# Nanobody side chains at the surface of a Streptomyces CBS domain-containing protein

The site on this CBS domain-containing protein from Streptomyces mixes aromatic and aliphatic side chains with loops rich in aspartate and arginine. A binder has to cover the nonpolar parts while leaving the polar groups beside them with water or a hydrogen-bonding partner. The structures and outcomes below are all predictions from models, untested by experiment.

Target sequence: MTPVQTRSDHPSTPPTADPHVWADMTVEVALAVMHGARTARLIILDADGRRTGLVTRTQLTGFRASPAYTDRARLSELSPAQAAPRP

Starting nanobody: QVQLQESGGGLVQAGDSLRLSCAASGRTSSIYLVGWFRQAPGKEREFVAGIFWSSGEAHYADFVKGRFTISRDNVKNTVYLQMNSLKPEDTAVYYCAAIVRRTVGGTDRYFTYWGQGTQVTVSS

The two are predicted to dock like this:
Amino acid sequence: MTPVQTRSDHPSTPPTADPHVWADMTVEVALAVMHGARTARLIILDADGRRTGLVTRTQLTGFRASPAYTDRARLSELSPAQAAPRP
Amino acid sequence: QVQLQESGGGLVQAGDSLRLSCAASGRTSSIYLVGWFRQAPGKEREFVAGIFWSSGEAHYADFVKGRFTISRDNVKNTVYLQMNSLKPEDTAVYYCAAIVRRTVGGTDRYFTYWGQGTQVTVSS
């Protein structure tokens, strides 16, 4: 698997950059990361390390409420509208 | 620029324990997040556990239910997955993966590296 760079677009002094996680991590784990890091946003990387999107706590809690949701649901399963690329 | 090598897989019986190791070499000073994934035949790869390198904060998929523990040894640049109370459904190839963060020209860049995998087989 070939590594792919992603870029942080934060200003030159961003002491609390949003955490980066893999799209294959679960929604439940992502919510736990958000809670532990006291952030409502995560940057999502694919298996090649490419930034594929940004998710918010609101998006994840909304997805969690869906009828097909299980605690194994991955960040990669979010719809393109919910897991939009960088703003 | 980072090489990952898994070890510790094998054939065990249900209820047994097994410890997997993921040794990192190369430019390991910039490791940000290390995780374990697994893939059973005919299934998609799934996240098992991850640990943030700097804080040591660990996170687990819910299906492990406290049976697995991820830990790290910063001196050996090695991450471990302690797997207890193994079940036949834990049979899979287990992969180590790492996110490395490097600052290039004042900009942080992230890279994902994968190991080759180690087979774990749990017989009933």
């Amino acid at each position: 698997m070939t590594p792919v760079q992603t870029r942080s677009d934060h200003p030159s002094t961003p002491p609390t950059a949003d955490p980066h996680v893999w799209a294959d991590m679960t929604v439940e784990v992502a919510l736990a990361v958000m809670h532990g890091a006291r952030t409502a946003r995560l940057i999502i990387l694919d298996a090649d390390g490419r930034r594929t999107g940004l998710v918010t706590r609101t998006q994840l809690t909304g997805f969690r409420a869906s009828p097909a949701y299980t605690d194994r649901a991955r960040l990669s399963e979010l719809s393109p509208a919910q897991a939009a690329p960088r703003p | 620029q980072v090489q990952l090598q898994e070890s510790g897989g094998g054939l065990v019986q249900a209820g047994d324990s097994l410890r997997l190791s993921c040794a990192a070499s190369g430019r390991t000073s910039s490791i940000y997040l290390v995780g374990w994934f697994r893939q059973a035949p005919g299934k998609e790869r799934e996240f098992v556990a991850g640990i943030f390198w700097s804080s040591g904060e660990a996170h687990y998929a819910d299906f492990v239910k406290g049976r697995f523990t991820i830990s790290r040894d910063n001196v050996k640049n090695t991450v471990y997955l302690q797997m207890n109370s193994l079940k036949p459904e834990d049979t899979a190839v287990y992969y180590c993966a790492a996110i490395v963060r490097r600052t290039v020209g004042g900009t942080d860049r992230y890279f994902t590296y994968w190991g080759q995998g180690t087979q774990v087989t749990v017989s009933s």

Residues are numbered sequentially along each chain, without an antibody numbering scheme. At the start, binder Leu33, Phe37, Ala97, Ile99 and Thr112 surround target Trp22, while binder Tyr32 and Tyr110 meet target His20. Binder Phe47, Phe52 and His59 cover the stretch from target Met25 to Val33, and binder Glu44 and Arg45 form salt bridges with target Arg74 and Asp24, respectively. Each trial is compared with the parent, the best design up to that point.

Trial 1. I99L+F111D is predicted to bind much more tightly. Both swaps lie in CDR3. Leu99 rests against target Trp22 and Leu45, as isoleucine did, while Asp111 grazes target Asp48 and Gly49 where phenylalanine had no steady partner. The nanobody shifts: its Tyr110 now hydrogen-bonds to target His20, and its Thr112 to the backbone of target Ala47 and Asp48. CDR3 seems better seated, although this trial cannot divide the credit between the swaps. The variant becomes the parent.

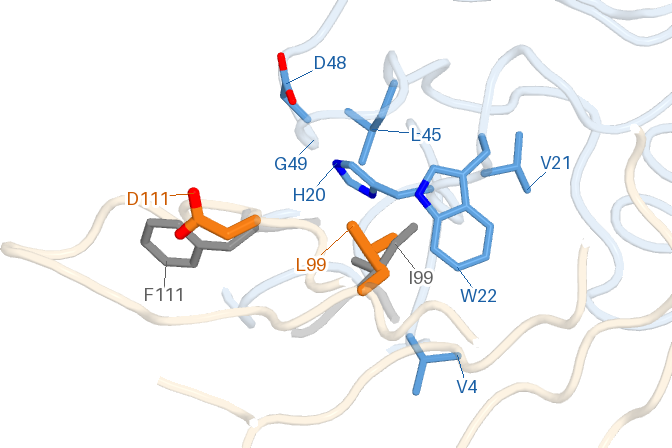
I99L+F111D near target Trp22, Leu45, Asp48 and Gly49, with old side chains in gray, new ones in orange and target residues in blue. The close-ups each come from a single predicted structure, whose polar contacts are dashed; only those that persist from model to model count as bonds in the text.

Trial 2. Y32I+Y110G gives a large predicted loss. In CDR1, Ile32 still touches target His20 but cannot hydrogen-bond to its backbone. In CDR3, Gly110 gives up the tyrosine's hold on His20 and only brushes target Leu45 and Gly49. Binder Thr112 also loses its bonds to the backbone of target Ala47 and Asp48. New contacts from binder Leu99 and Phe37 do not make up for this, and either missing tyrosine could be responsible.

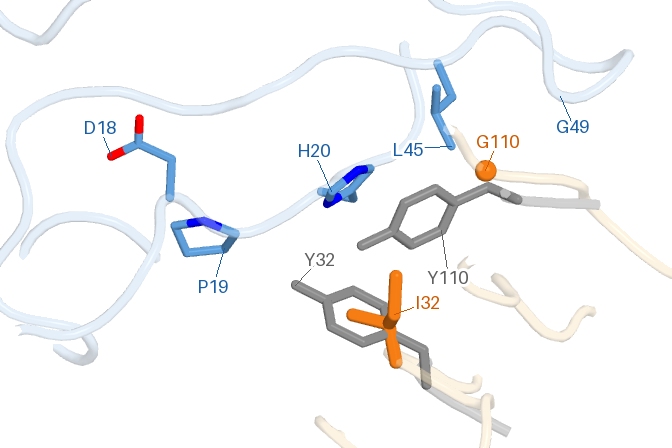
Y32I+Y110G beside target Pro19, His20, Leu45 and Gly49.

Trial 3. L99I, which restores the original residue while keeping Asp111, is far inferior by the score. Ile99 touches target Trp22 and Leu45 and even adds Val21, but the hydrogen bonds that binder Tyr110 and Thr112 gained in trial 1 disappear. Leucine therefore matters in this background. The isomers differ in where they branch, and isoleucine's branch next to the backbone may set CDR3 at a less useful angle.

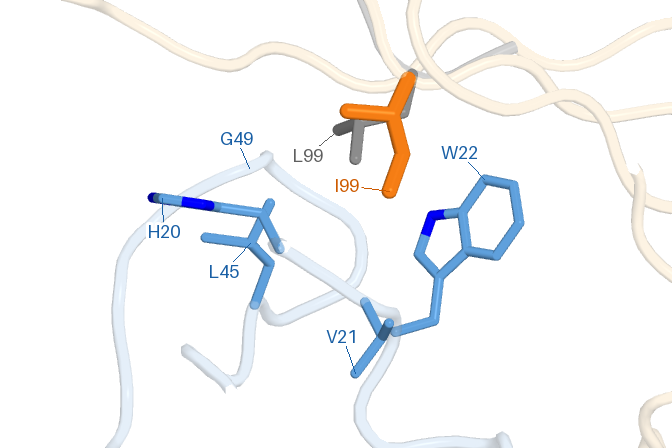
L99I among target Val21, Trp22 and Leu45.

Trial 4. L33E+G35I is predicted to bind much more weakly. In the parent, these CDR1 positions both face target Trp22, with Leu33 against it and Gly35 just within reach. The variant cannot be placed reliably on the target, so its contacts are unknown. A charge beside the indole ring and extra bulk at position 35 are both plausible causes.

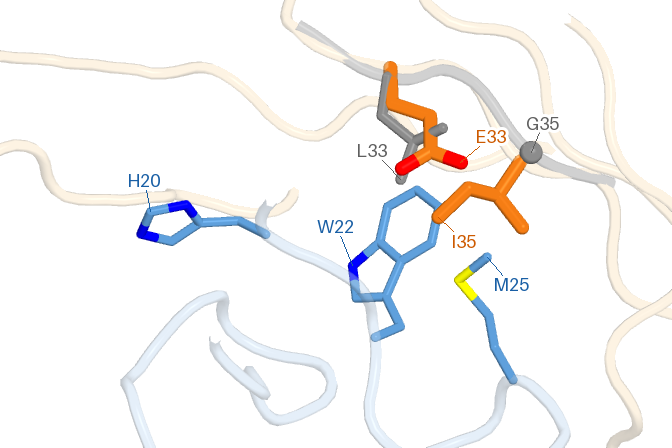
L33E+G35I laid onto the parent's position near target His20, Trp22 and Met25.

Trial 5. L33N also brings a large predicted loss. Asn33 still reaches target Trp22, but binder His59 leaves target Ala32, and binder Thr112 loses its backbone partners at target Ala47 and Asp48. Asparagine is roughly leucine's shape with a polar end, which suggests that this spot needs a nonpolar surface as well as a suitable size.

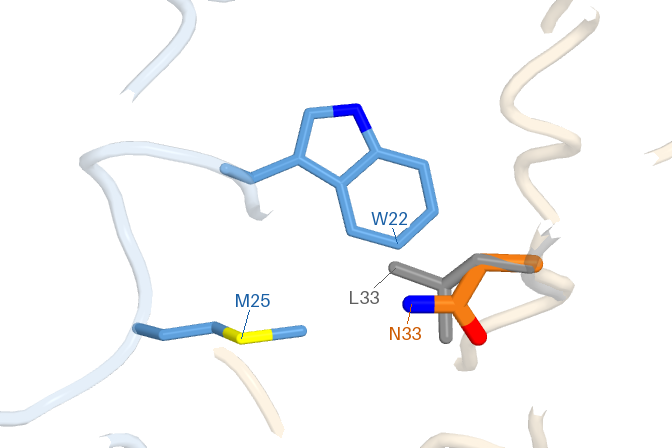
L33N near target Trp22 and Met25, with the parent laid onto the variant's position.

Trial 6. F52Y is superior by the score. This CDR2 ring stays against target Val33, and the added hydroxyl reaches the backbone of target His20. Binder Phe37 also picks up target Asp24. Gaining a hydrogen bond without giving up the ring contact is a reasonable explanation, though only an inference. Tyr52 is carried forward.

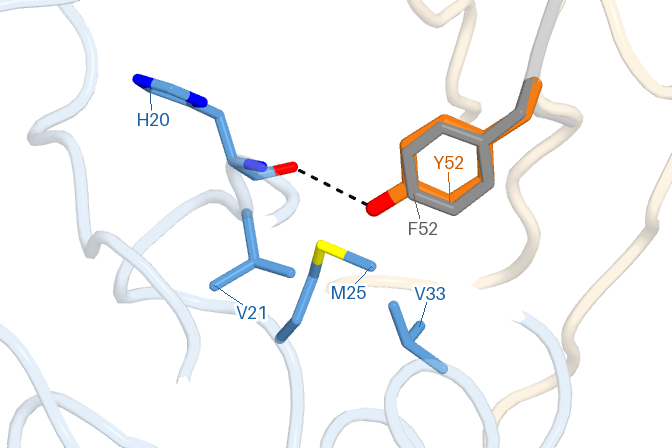
F52Y with target His20, Val21, Met25 and Val33.

Trial 7. T112V is predicted to bind much more weakly. Valine has nearly threonine's shape, with a methyl replacing the hydroxyl, and it keeps this CDR3 position against target Trp22, Ala47 and Asp48. However, the hydrogen bond to Trp22 and the backbone pairing with Asp48 are gone, and binder Trp114 no longer rests on Ala47. The hydroxyl appears to anchor this end of CDR3.

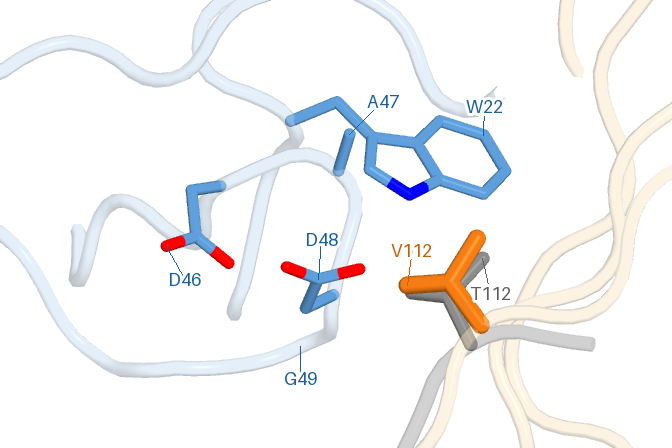
T112V between target Trp22 and the loop from Asp46 to Gly49.

Trial 8. A98Y yields a predicted gain. Alanine and tyrosine at this CDR3 position both make only marginal contact with target Trp22, so the contacts do not explain the result. The larger ring might support the loop from within the nanobody, but that is conjecture. The parent now carries Tyr98 along with Tyr52, Leu99 and Asp111.

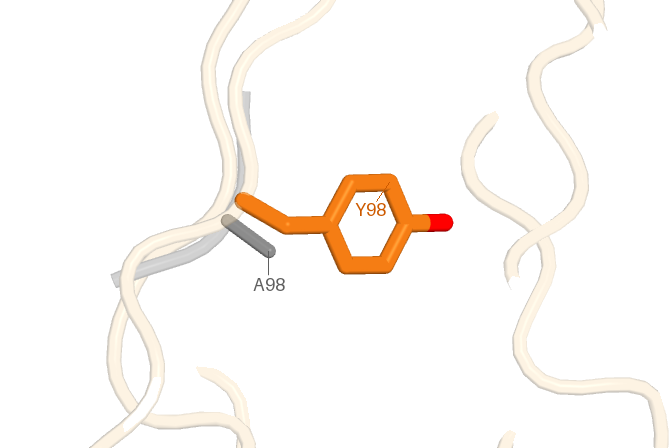
A98Y, with no target residue close enough to be drawn.

Trial 9. With Y110D, the design is far inferior by the score. Asp110 keeps a hydrogen bond to target His20 and contact with target Leu45, and binder Arg101 adds its own bond to His20. What goes is the ring's close fit against His20, along with binder Thr112's bond to the backbone of target Ala47. Hydrogen bonding alone seems unable to replace the aromatic surface, which the glycine of trial 2 also lacks.

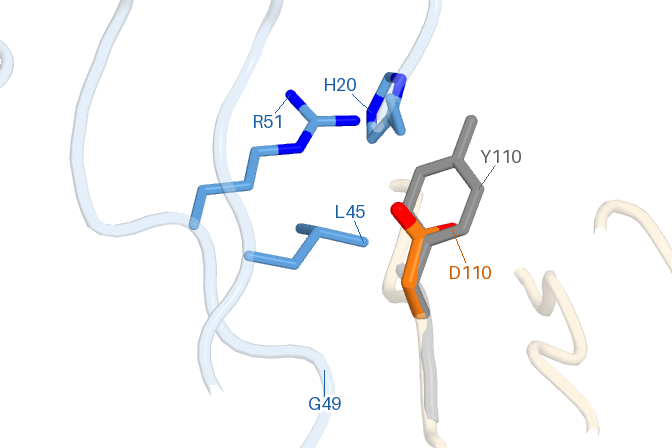
Y110D near target His20, Leu45, Gly49 and Arg51.

Trial 10. G35D produces a large predicted loss. The parent's glycine sits at the edge of target Trp22, and with aspartate there the model finds no dependable arrangement of the complex. Together with the isoleucine of trial 4, this suggests little room for a side chain, and burying a charge could add to the cost.

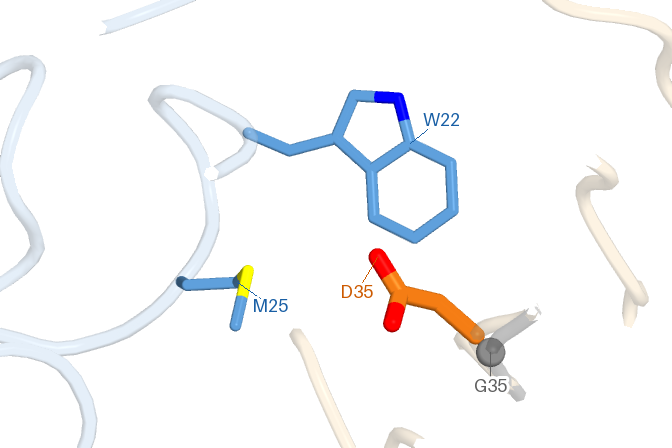
G35D laid onto the parent's position beside target Trp22 and Met25.

Trial 11. Y32R+L33F is predicted to bind much more weakly. The swaps replace neighboring CDR1 residues, the tyrosine that holds target His20 and the leucine that lies against target Trp22. How the variant would sit is uncertain. Arginine may be a poor substitute for the ring, or phenylalanine may crowd the tryptophan, but the effects cannot be separated.

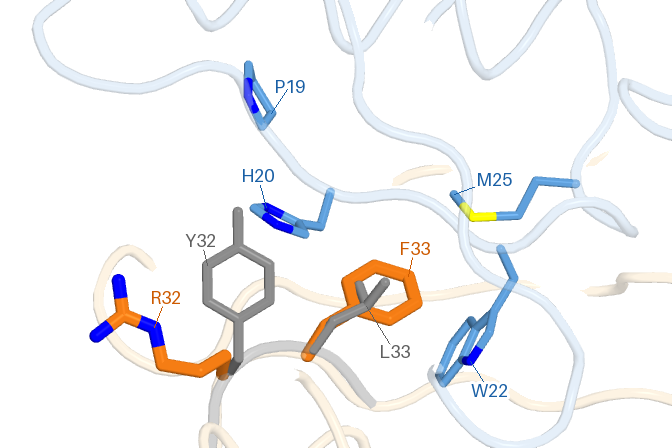
Y32R+L33F laid onto the parent's position near target Pro19, His20, Trp22 and Met25.

Trial 12. Y32F is far inferior by the score. Phe32 keeps the ring against target His20, and the only contact lost is the hydrogen bond to that residue's backbone. Because the swap removes just the hydroxyl, it is good evidence that this group matters. Isoleucine in trial 2 loses the same bond.

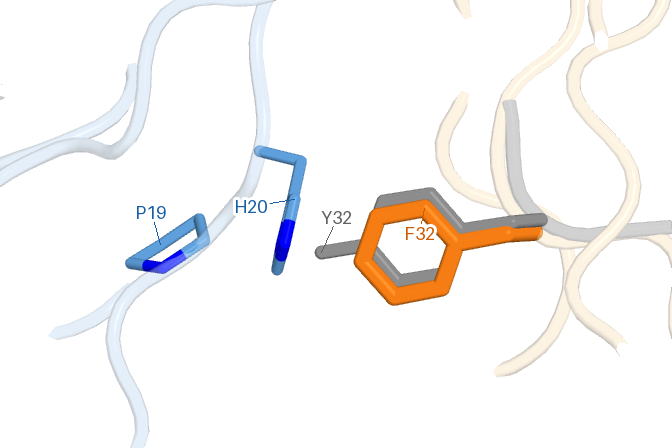
Y32F beside target Pro19 and His20.

Trial 13. For L33S, the prediction is much weaker binding. Serine gives up leucine's contact with target Trp22 and finds no steady replacement. The nanobody shifts, with its His59 leaving target Val29 and its Trp114 no longer resting on target Ala47. A short polar side chain probably leaves too little surface to hold the tryptophan in place.

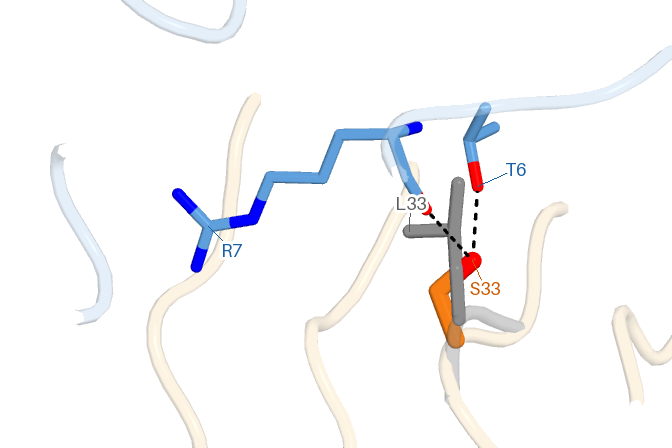
L33S near target Thr6 and Arg7, with the parent laid onto the variant's position.

Trial 14. Y52F leaves the score essentially unchanged. Phe52 keeps the contact with target Val33 and loses the hydrogen bond to the backbone of target His20. This tempers the reading of trial 6: with Tyr98 present, the hydroxyl offers no clear advantage, and the contacts do not show why. Similar bonds from binder positions 32 and 52 can thus carry very different weight. The parent keeps Tyr52.

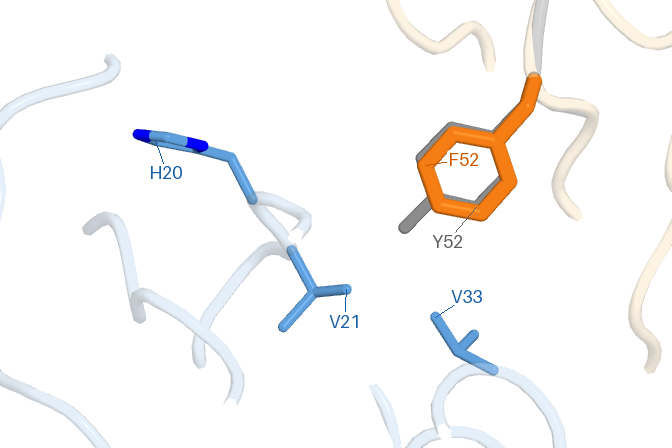
Y52F with target His20, Val21 and Val33.

Trial 15. L33K results in a large predicted loss, and the variant has no reliably modelled placement. Lysine puts a long, charged side chain where leucine meets target Trp22. Although lysine can interact favorably with aromatic rings, the pattern at this position suggests that a compact hydrocarbon fits better.

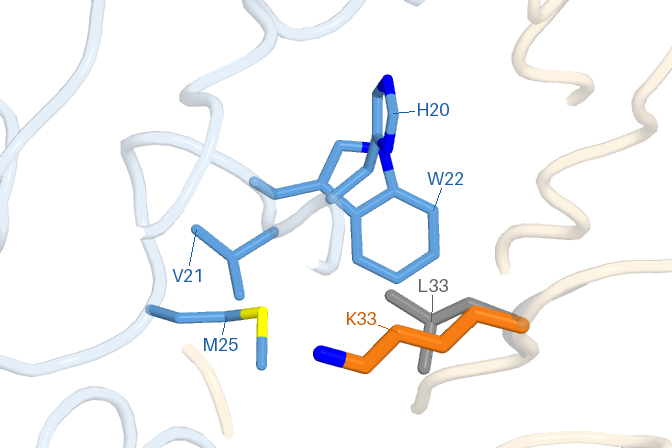
L33K laid onto the parent's position near target His20, Val21, Trp22 and Met25.

Trial 16. Y98A+D111S is predicted to bind much more weakly. In the current parent, Asp111 forms a salt bridge with target Arg50, whereas Ser111 only skims target Asp48 and Gly49. Position 98 stays at the fringe of target Trp22, and binder His59 and Trp114 lose their close fit with target Val29 and Ala47, respectively. The missing salt bridge is a plausible contributor, but the gain from trial 8 is undone at the same time, so neither swap can take all the blame.

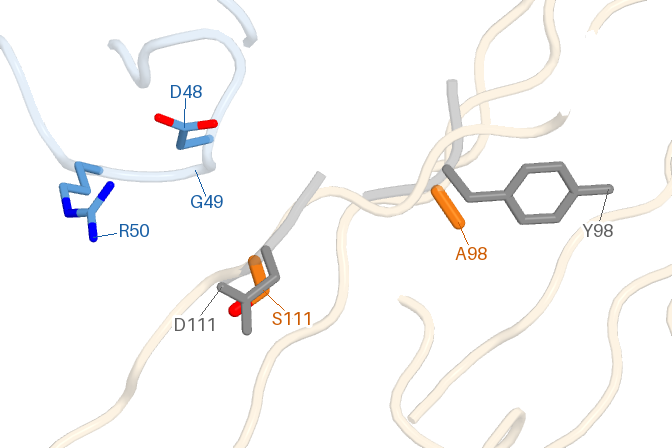
Y98A+D111S, with target Asp48, Gly49 and Arg50.

Trial 17. T112Q is far inferior by the score. Glutamine still touches and hydrogen-bonds to target Trp22, but it loses threonine's bonds to the backbone of target Ala47, Asp48 and Gly49. Binder Trp114 loses its bond to Ala47 too. Read alongside valine, this suggests that the position needs a polar group on a short side chain, able to engage the tryptophan and the loop together.

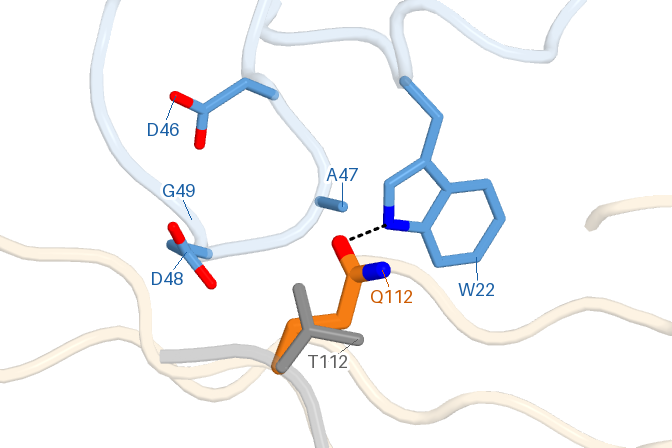
T112Q beside target Trp22, Ala47, Asp48 and Gly49.

Trial 18. L33F+D111Y gives a large predicted loss. It enlarges the residue against target Trp22 and removes the charge paired with target Arg50. The resulting complex is too uncertain for its contacts to be read. Phe33 appears here and in trial 11, each time with another swap, so its own effect remains unresolved.

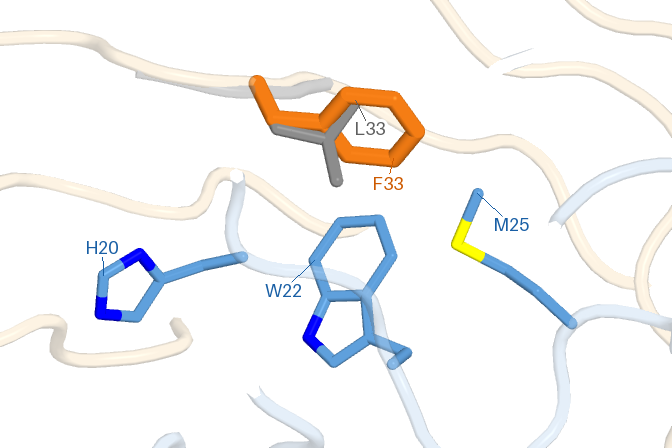
The L33F swap of L33F+D111Y, laid onto the parent's position near target His20, Trp22 and Met25.

Trial 19. E57T makes no appreciable difference to predicted binding. In CDR2, Glu57 only grazes target Ala32 and Gly36, and threonine has no lasting contact. The position seems peripheral to the interface, and the parent keeps its glutamate.

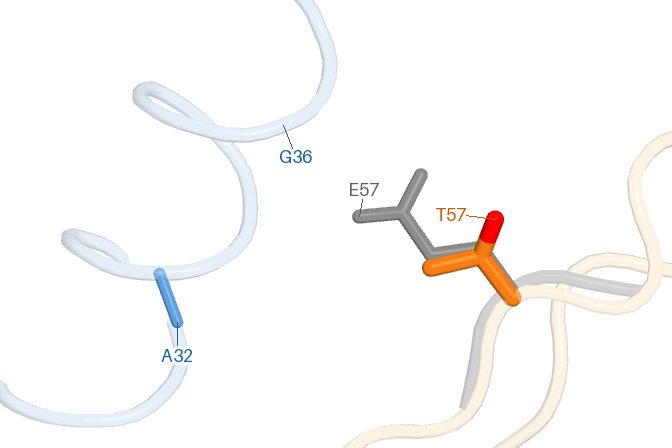
E57T near target Ala32 and Gly36.

The best design overall is the parent established in trial 8, carrying F52Y+A98Y+I99L+F111D. It is predicted to bind much more tightly than the starting nanobody, and its interface is modelled with confidence.

Final nanobody: QVQLQESGGGLVQAGDSLRLSCAASGRTSSIYLVGWFRQAPGKEREFVAGIYWSSGEAHYADFVKGRFTISRDNVKNTVYLQMNSLKPEDTAVYYCAYLVRRTVGGTDRYDTYWGQGTQVTVSS

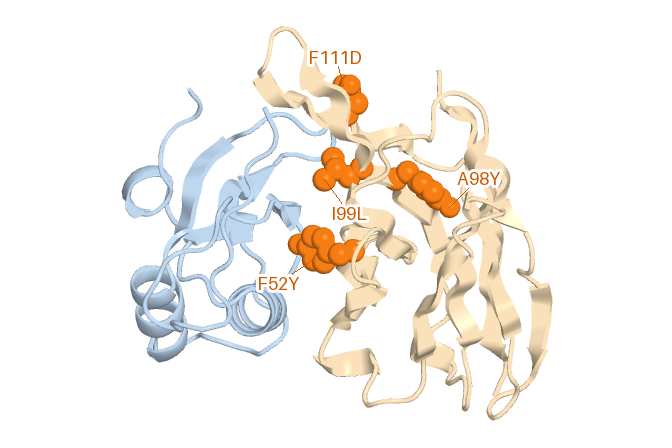
The whole final complex, with the target in pale blue, the binder in pale orange and the side chains that differ from the start as orange spheres.

The predictions favor a closely fitted, largely nonpolar enclosure for target Trp22: leucine at binder positions 33 and 99, and glycine leaving room at 35. Around target His20 they favor tyrosines, apparently for the hydroxyl at binder position 32 and the ring at 110. The target loop from Ala47 to Arg50 is best served by binder Thr112, which links its backbone to Trp22, and probably by an acidic residue at 111, although that is never tested alone. Tyrosine is preferred over alanine at binder position 98 for reasons the contacts leave open.

Binder position 52 accepts either tyrosine or phenylalanine against target Val33, and position 57 tolerates threonine. Binder Phe47 and His59 cover target Met25 and the adjoining helix, while binder Glu44 and Glu46 pair with target Arg74 and Arg72, but no trial tests their importance. The predictions argue against polar or charged residues at binder position 33, added bulk or charge at 35, isoleucine at 99, removing the hydroxyl at 32 or the ring at 110, and any swap that loosens Thr112's hold on the target backbone.